The target is the damage-inducible protein YebG from Gammaproteobacteria.

Target sequence: MAVEIEYVVVRNGEKKMTFASKKEAEAWDKMLDMAEALSDWLAESPVELDEAQREALGLFFAERKEDLQNLLRGGKRPDPEPKKTKGELKAVDAA

Starting binder: GGSSSREKYKRKREALDLLEVLIDILQYMYDGAVADYRRVRAALAAAGGSDPELREQARALREEIEEARNLIDMLREAYREIRND

This is the structural model for those sequences.
């Protein structure tokens, strides 16, 4: 089959990522909302971080929101989970 | 030595406390990613080294480990600067 369907997450007019599944695209878009909220929250903190640093922290935490929630809620270390692909379109390595 | 000095001390302490929490969370996530990476590498070796899904998972985990390390280093430097200020 030569036809592929892609779902593109667009934020502020910029294409950010593409996915084969609408559900994955919507989940990533929701994750990016959280990343932005976390970055904005860090900007209100007493720690002086530049915009790039806050965005990097916000994105990292948002991508790992379950780990963050479990740690904050119970202090319990979550079990390792199967790692998901980050939703990039990538050529499969030849090996 | 008025309220300005006391206010600066309070913000300094709050910043250090926040940085400690953030570093602890990042370290936890880093350790989990390293453990996942080792499992994926072992599974990849058991599958003959060429499973494309396992190879991509290993690559993504390596990237995550590097990102977490960079963030931890960044926050540790901020911590040192504030503590020494």
């Amino acid at each position: 089959m030569a036809v592929e369907i892609e779902y593109v997450v667009v934020r502020n007019g910029e294409k950010k990522m593409t996915f084969a599944s609408k559900k994955e695209a919507e989940a990533w878009d929701k994750m990016l909302d959280m990343a932005e909220a976390l970055s904005d929250w860090l900007a209100e903190s007493p720690v002086e971080l530049d915009e790039a640093q806050r965005e990097a922290l916000g994105l990292f935490f948002a991508e790992r929101k379950e780990d963050l929630q479990n740690l904050l809620r119970g202090g319990k270390r979550p079990d390792p989970e199967p790692k998901k692909t980050k939703g990039e379109l990538k050529a499969v390595d030849a090996a | 030595g008025g309220s300005s000095s006391r206010e600066k001390y309070k913000r300094k302490r709050e910043a250090l406390d926040l940085l400690e929490v953030l570093i602890d969370i990042l370290q936890y996530m880093y350790d989990g990613a390293v453990a996942d990476y080792r499992r994926v590498r072992a599974a990849l070796a058991a599958a003959g080294g060429s499973d494309p899904e396992l190879r991509e998972q290993a690559r993504a985990l390596r990237e995550e480990i590097e990102e977490a390390r960079n963030l931890i280093d960044m926050l540790r430097e901020a911590y040192r600067e504030i503590r020494n200020d």

All structures and binding outcomes here are computed predictions, not measurements.

## Variant 1: position 75

Consider mutating leucine 75 to tyrosine in the starting binder's second helix, where contacts are unknown because the design has no reliable pose. Does this raise, lower or preserve predicted binding?

It lowers it. The variant has no reliable pose either, so contacts cannot explain the difference. The starting design remains the current lead.

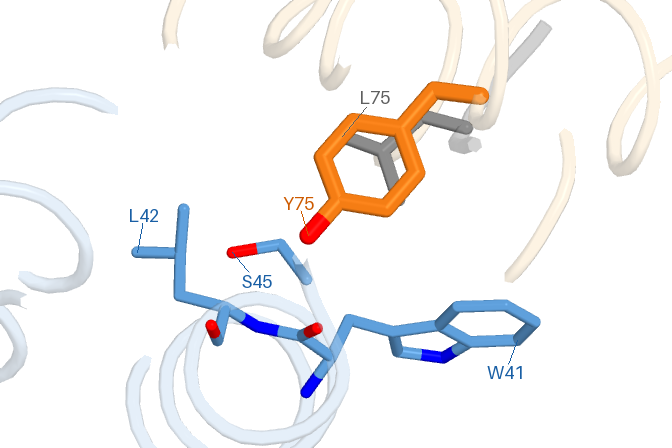
Leucine 75 to tyrosine, with the designs superimposed near target Trp41, Leu42 and Ser45; old side chains are gray, new ones orange and target residues blue. Here and below, any dashes link polar atoms that lie close in one sampled model; the text goes by what most predictions agree on, which may be fewer bonds.

## Variant 2: position 28

Tyr28, in the binder's first helix, likewise has no assignable contacts. Would tyrosine 28 to valine be a step backward?

No, it is a large predicted step forward, and this variant becomes the current lead. The binder now settles into a definite pose, with Val28 against target Leu71. A compact hydrophobic side chain probably fits where the bulky ring could not.

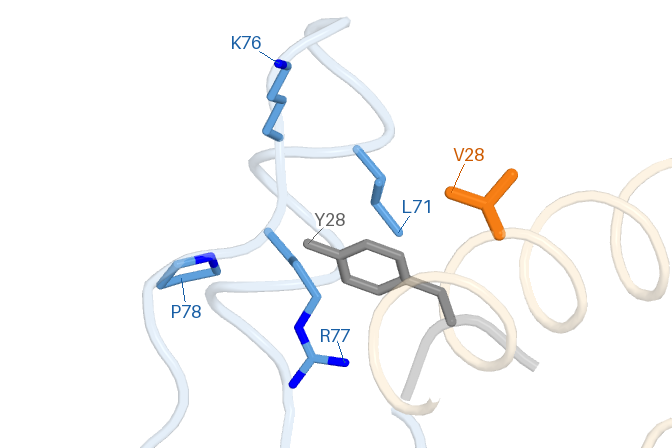
Tyrosine 28 to valine, with target Leu71, Lys76, Arg77 and Pro78.

## Variant 3: position 67

In the second helix, binder Glu67 rests on target Phe60 and forms a salt bridge with Arg64, though it lies near the like-charged Glu63. Does glutamate 67 to serine give the target a stronger partner than the current lead?

No, a much weaker one is predicted, with no dependable pose. Serine is short and uncharged, so it likely gives up both the packing and the salt bridge. Glu67 stays.

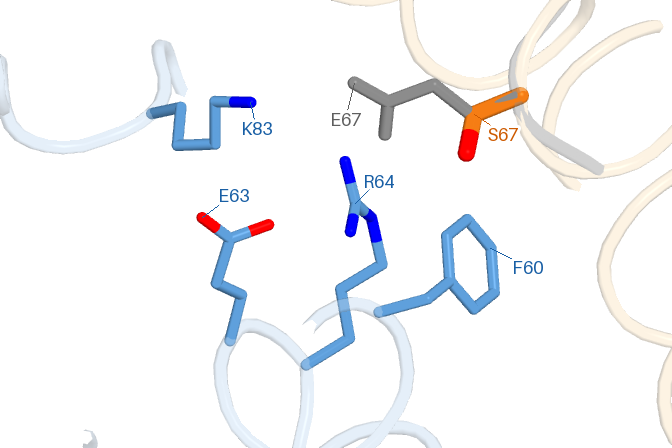
Glutamate 67 to serine, superimposed near target Phe60, Glu63 and Arg64.

## Variant 4: position 71

Consider leucine 71 to tyrosine. This second-helix leucine nestles against the target's Ala56, Leu57 and Phe60. Does predicted binding rise, fall or hold?

It falls sharply, and the model can no longer place the binder with confidence. A rigid ring with a polar tip is probably a poor fit for this hydrophobic patch. The leucine is kept.

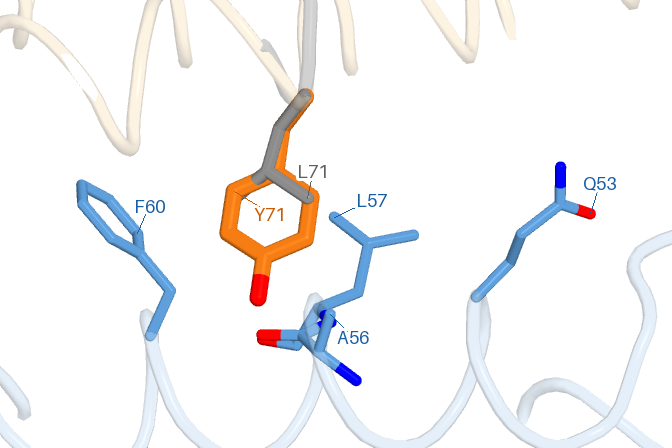
Leucine 71 to tyrosine, superimposed near target Ala56, Leu57 and Phe60.

## Variant 5: positions 15 and 33

In the binder's first helix, Ala15 sits against the target's loop residues Pro46 and Val47, while Ala33 only grazes target Arg77. Would alanine 15 to isoleucine, together with alanine 33 to glutamate, be a step backward?

Yes, predicted binding worsens greatly, and no clear pose remains. Isoleucine may crowd the loop, but the two mutations cannot be judged separately here. Neither is kept.

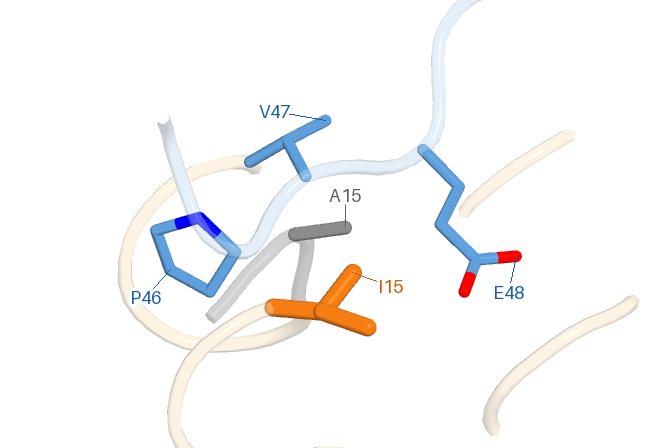
Alanine 15 to isoleucine, with target Pro46, Val47 and Glu48.

## Variant 6: position 64

Binder Glu64, in the second helix, lies against target Phe60 and Arg64, forms salt bridges with Arg64 and Arg77, and sits near the like-charged Asp67. Does glutamate 64 to tyrosine make a stronger partner?

No, a weaker one is predicted. Tyrosine keeps the packing and hydrogen-bonds to target Asp67, but both salt bridges go. The pose also shifts, costing binder Asp36 its salt bridge to Arg77 and its contact with Pro80. One hydrogen bond apparently cannot repay those losses, and Glu64 stays.

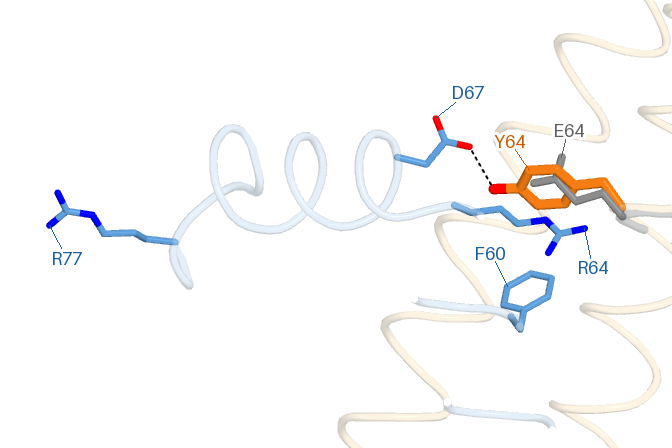
Glutamate 64 to tyrosine, with target Phe60, Arg64, Asp67 and Arg77.

## Variant 7: positions 30 and 81

Consider tyrosine 30 to arginine in the first helix, paired with glutamate 81 to asparagine in the second. Neither original residue touches the target consistently. Does the pair raise, lower or preserve predicted binding?

It raises it, and both mutations enter the current lead. Neither new residue makes a lasting contact, so the interface does not explain the gain, and neither can be credited alone.

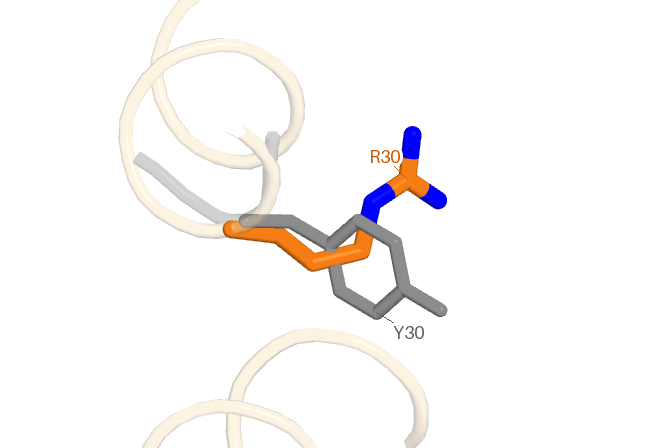
Tyrosine 30 to arginine, with no target residue close enough to draw.

## Variant 8: positions 15 and 36

Binder Ala15 touches target Pro46 and Val47. Farther along the first helix, Asp36 contacts target Arg77 and Pro80, forming a salt bridge with the arginine. Would alanine 15 to leucine plus aspartate 36 to asparagine set the binder back?

Yes, by a large predicted margin, and the pose becomes uncertain. Leucine adds bulk beside the loop, while asparagine removes the charge facing Arg77. Either or both could be responsible, and both are dropped.

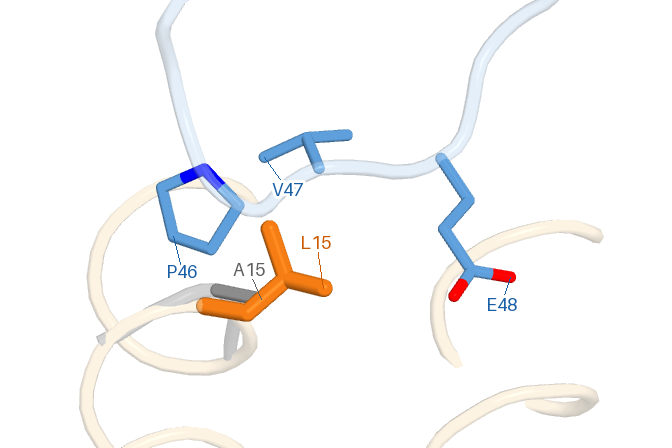
Alanine 15 to leucine, superimposed near target Pro46, Val47 and Glu48.

## Variant 9: position 39

Arg39, in the binder's first helix, just brushes target Asp79 and Pro80. Does arginine 39 to valine give the target a stronger partner?

No, the prediction is a weaker one. Valine makes no regular contact, and binder Glu64 loses its salt bridge to target Arg77. The long, charged arginine may help position this stretch of the target despite its light touch, and it stays.

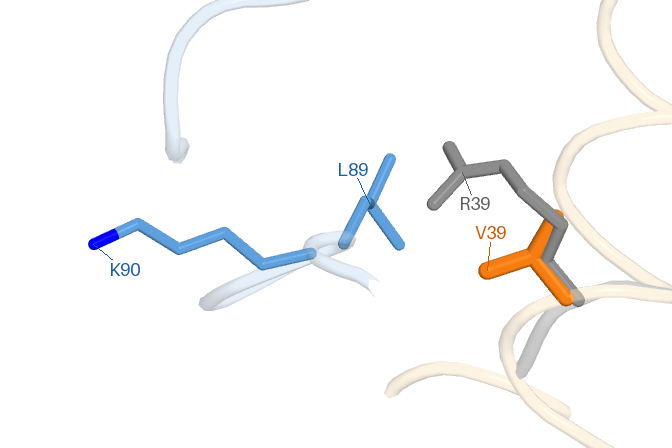
Arginine 39 to valine, superimposed near target Leu89 and Lys90.

## Variant 10: position 63

Consider glutamate 63 to arginine, a charge reversal at a second-helix position with no persistent target contact. What happens to predicted binding?

It is roughly preserved. Arginine also finds no partner, and a backbone hydrogen bond between binder Met29 and target Arg77 disappears at no evident cost. The position probably lies outside the interface. The current lead is unchanged.

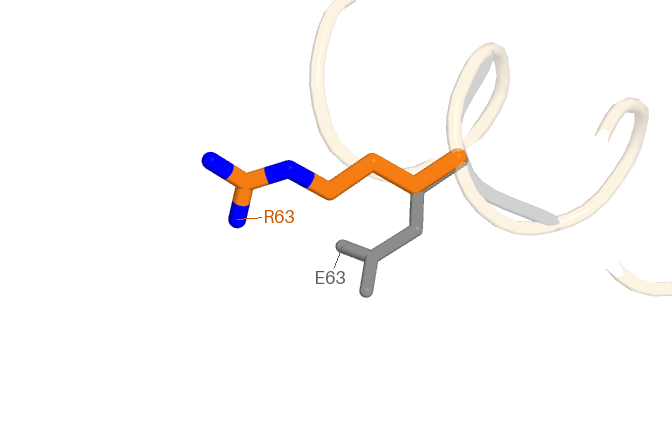
Glutamate 63 to arginine, superimposed, with no target residue close enough to draw.

## Variant 11: positions 25 and 33

In the first helix, binder Ile25 fits against target Phe61, Leu68 and Leu71, and Ala33 skims Arg77. Would isoleucine 25 to phenylalanine with alanine 33 to glutamine be a step backward?

Yes, predicted binding worsens greatly, leaving no trustworthy pose. Phenylalanine may overfill the hydrophobic site. However, both variants that lengthen residue 33 fare badly, so that mutation could also contribute. Neither is carried forward.

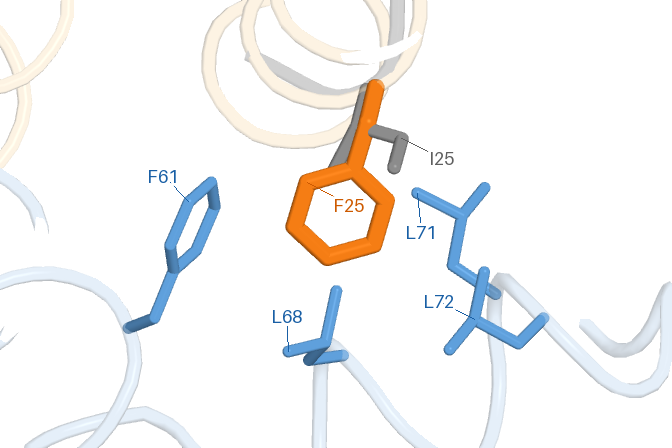
Isoleucine 25 to phenylalanine, superimposed near target Phe61, Leu68, Leu71 and Leu72.

## Variant 12: position 15

Does alanine 15 to methionine, made alone at the binder's contact with target Pro46 and Val47, yield a stronger partner?

No, a far weaker one is predicted, without a settled pose. Even a flexible hydrophobic side chain seems too large here. Crowding would also fit the earlier isoleucine and leucine results, although those variants carry second mutations. Ala15 stays.

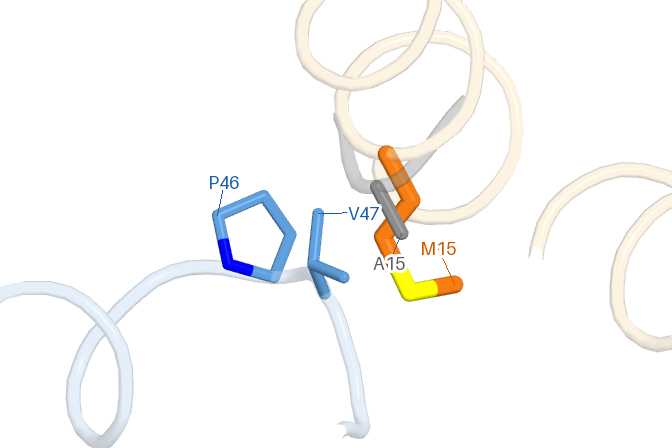
Alanine 15 to methionine, with target Pro46 and Val47.

## Variant 13: position 53

Consider glutamate 53 to aspartate in the binder's second helix, where the glutamate leans on target Lys83. Does predicted binding rise, fall or hold?

It holds about level. The shorter aspartate no longer reaches the target consistently, suggesting that this contact contributes little. The current lead keeps Glu53.

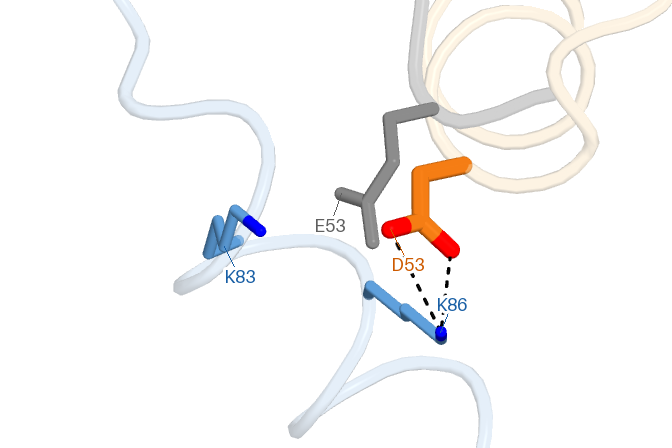
Glutamate 53 to aspartate, with target Lys83 and Lys86.

## Variant 14: position 74

Binder Met74, in the second helix, lies against target Gln53. Would methionine 74 to leucine be a step backward?

Yes, a large one in the prediction, and the binder loses its defined pose. Both residues are hydrophobic, so shape is the likelier cause: branched leucine may not fit where the slender, flexible methionine does. Met74 is retained.

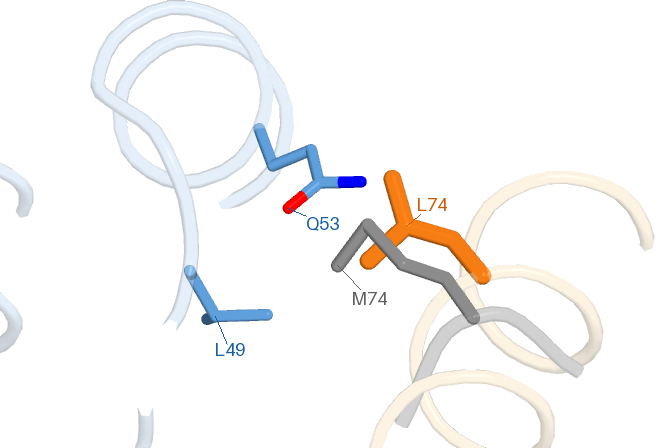
Methionine 74 to leucine, with target Leu49 and Gln53.

## Variant 15: position 82

Ile82, near the end of the binder's second helix, has no stable contact with the target. Does isoleucine 82 to glutamine offer a stronger partner?

Yes, a stronger one is predicted, and it becomes the current lead. Gln82 hydrogen-bonds to the backbone of target Pro46 and Glu48 and rests against Val47 and Glu48. Its amide can pair with exposed loop backbone, which isoleucine's side chain cannot do. This apparently outweighs binder Asp85 approaching the like-charged Glu48, and the loss of the backbone hydrogen bond between binder Met29 and target Arg77.

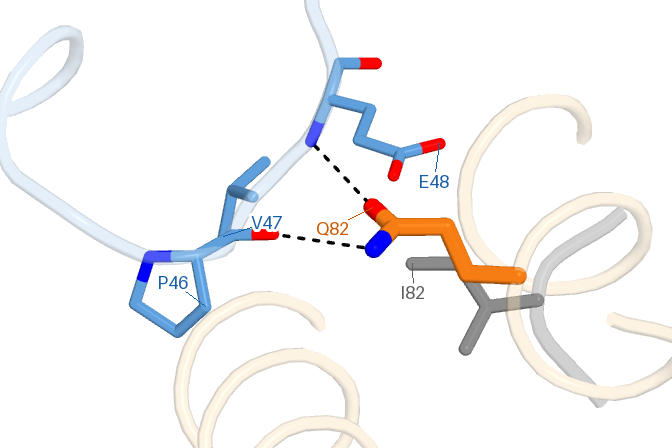
Isoleucine 82 to glutamine, with target Pro46, Val47 and Glu48.

## Variant 16: position 19

Consider leucine 19 to tyrosine, at a first-helix contact with target Val47. Does it raise, lower or preserve predicted binding?

It more or less preserves it. Tyrosine keeps the Val47 contact and adds a hydrogen bond to the backbone of target Glu48, but the pose shifts. Binder Met74 trades target Leu49 for Leu57, binder Leu26 loses Leu57, and binder Gln82 loses Val47. Gains and losses seem to cancel, and Leu19 stays.

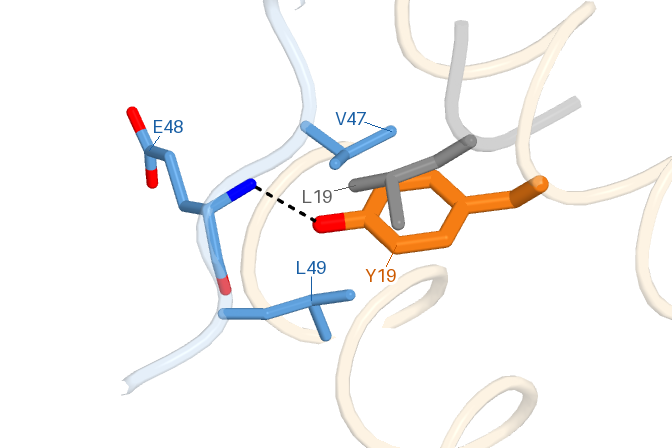
Leucine 19 to tyrosine, with target Val47, Glu48 and Leu49.

## What the target wants

The best design is variant 15, which carries tyrosine 28 to valine, tyrosine 30 to arginine, glutamate 81 to asparagine and isoleucine 82 to glutamine. It is predicted to bind far better than the start, with a confidently modelled interface.

Final binder: GGSSSREKYKRKREALDLLEVLIDILQVMRDGAVADYRRVRAALAAAGGSDPELREQARALREEIEEARNLIDMLREAYRNQRND

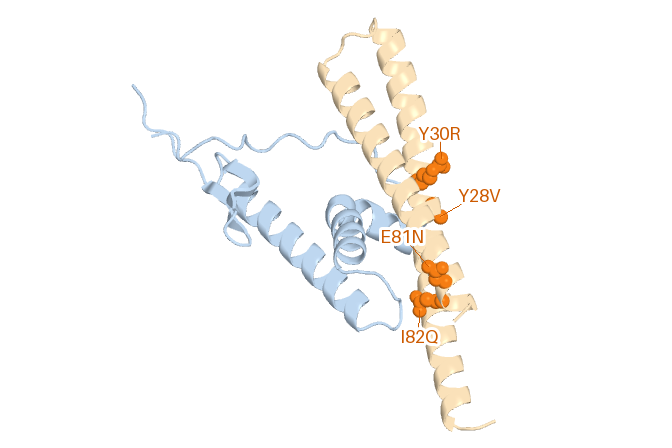
The final complex, with the target pale blue, the binder pale orange and side chains that differ from the start as orange spheres.

The predictions favor a closely fitted hydrophobic core. Binder Leu22, Ile25, Leu26 and Met29 cover target Phe61, while binder Leu71 and Leu75 meet Leu57. Compact valine suits position 28, against target Leu71, and flexible methionine suits position 74, beside target Leu49 and Gln53.

At the target's Pro46 to Glu48 loop, the predictions favor a small alanine at binder position 15 and a hydrogen-bonding glutamine at 82, with Leu18 and Leu19 covering Val47. Facing target Arg64 and Arg77, they favor acidic side chains at binder positions 64 and 67, and Asp36 adds another salt bridge, though it is never tested alone. Arg39 appears worth keeping, as does the Arg30 and Asn81 pair, while positions 19, 53 and 63 tolerate the replacements tried.

The changes to avoid, by these predictions, are added bulk at 15, tyrosine at 28 or 71, leucine at 74, and loss of the negative charges that face the target's arginines.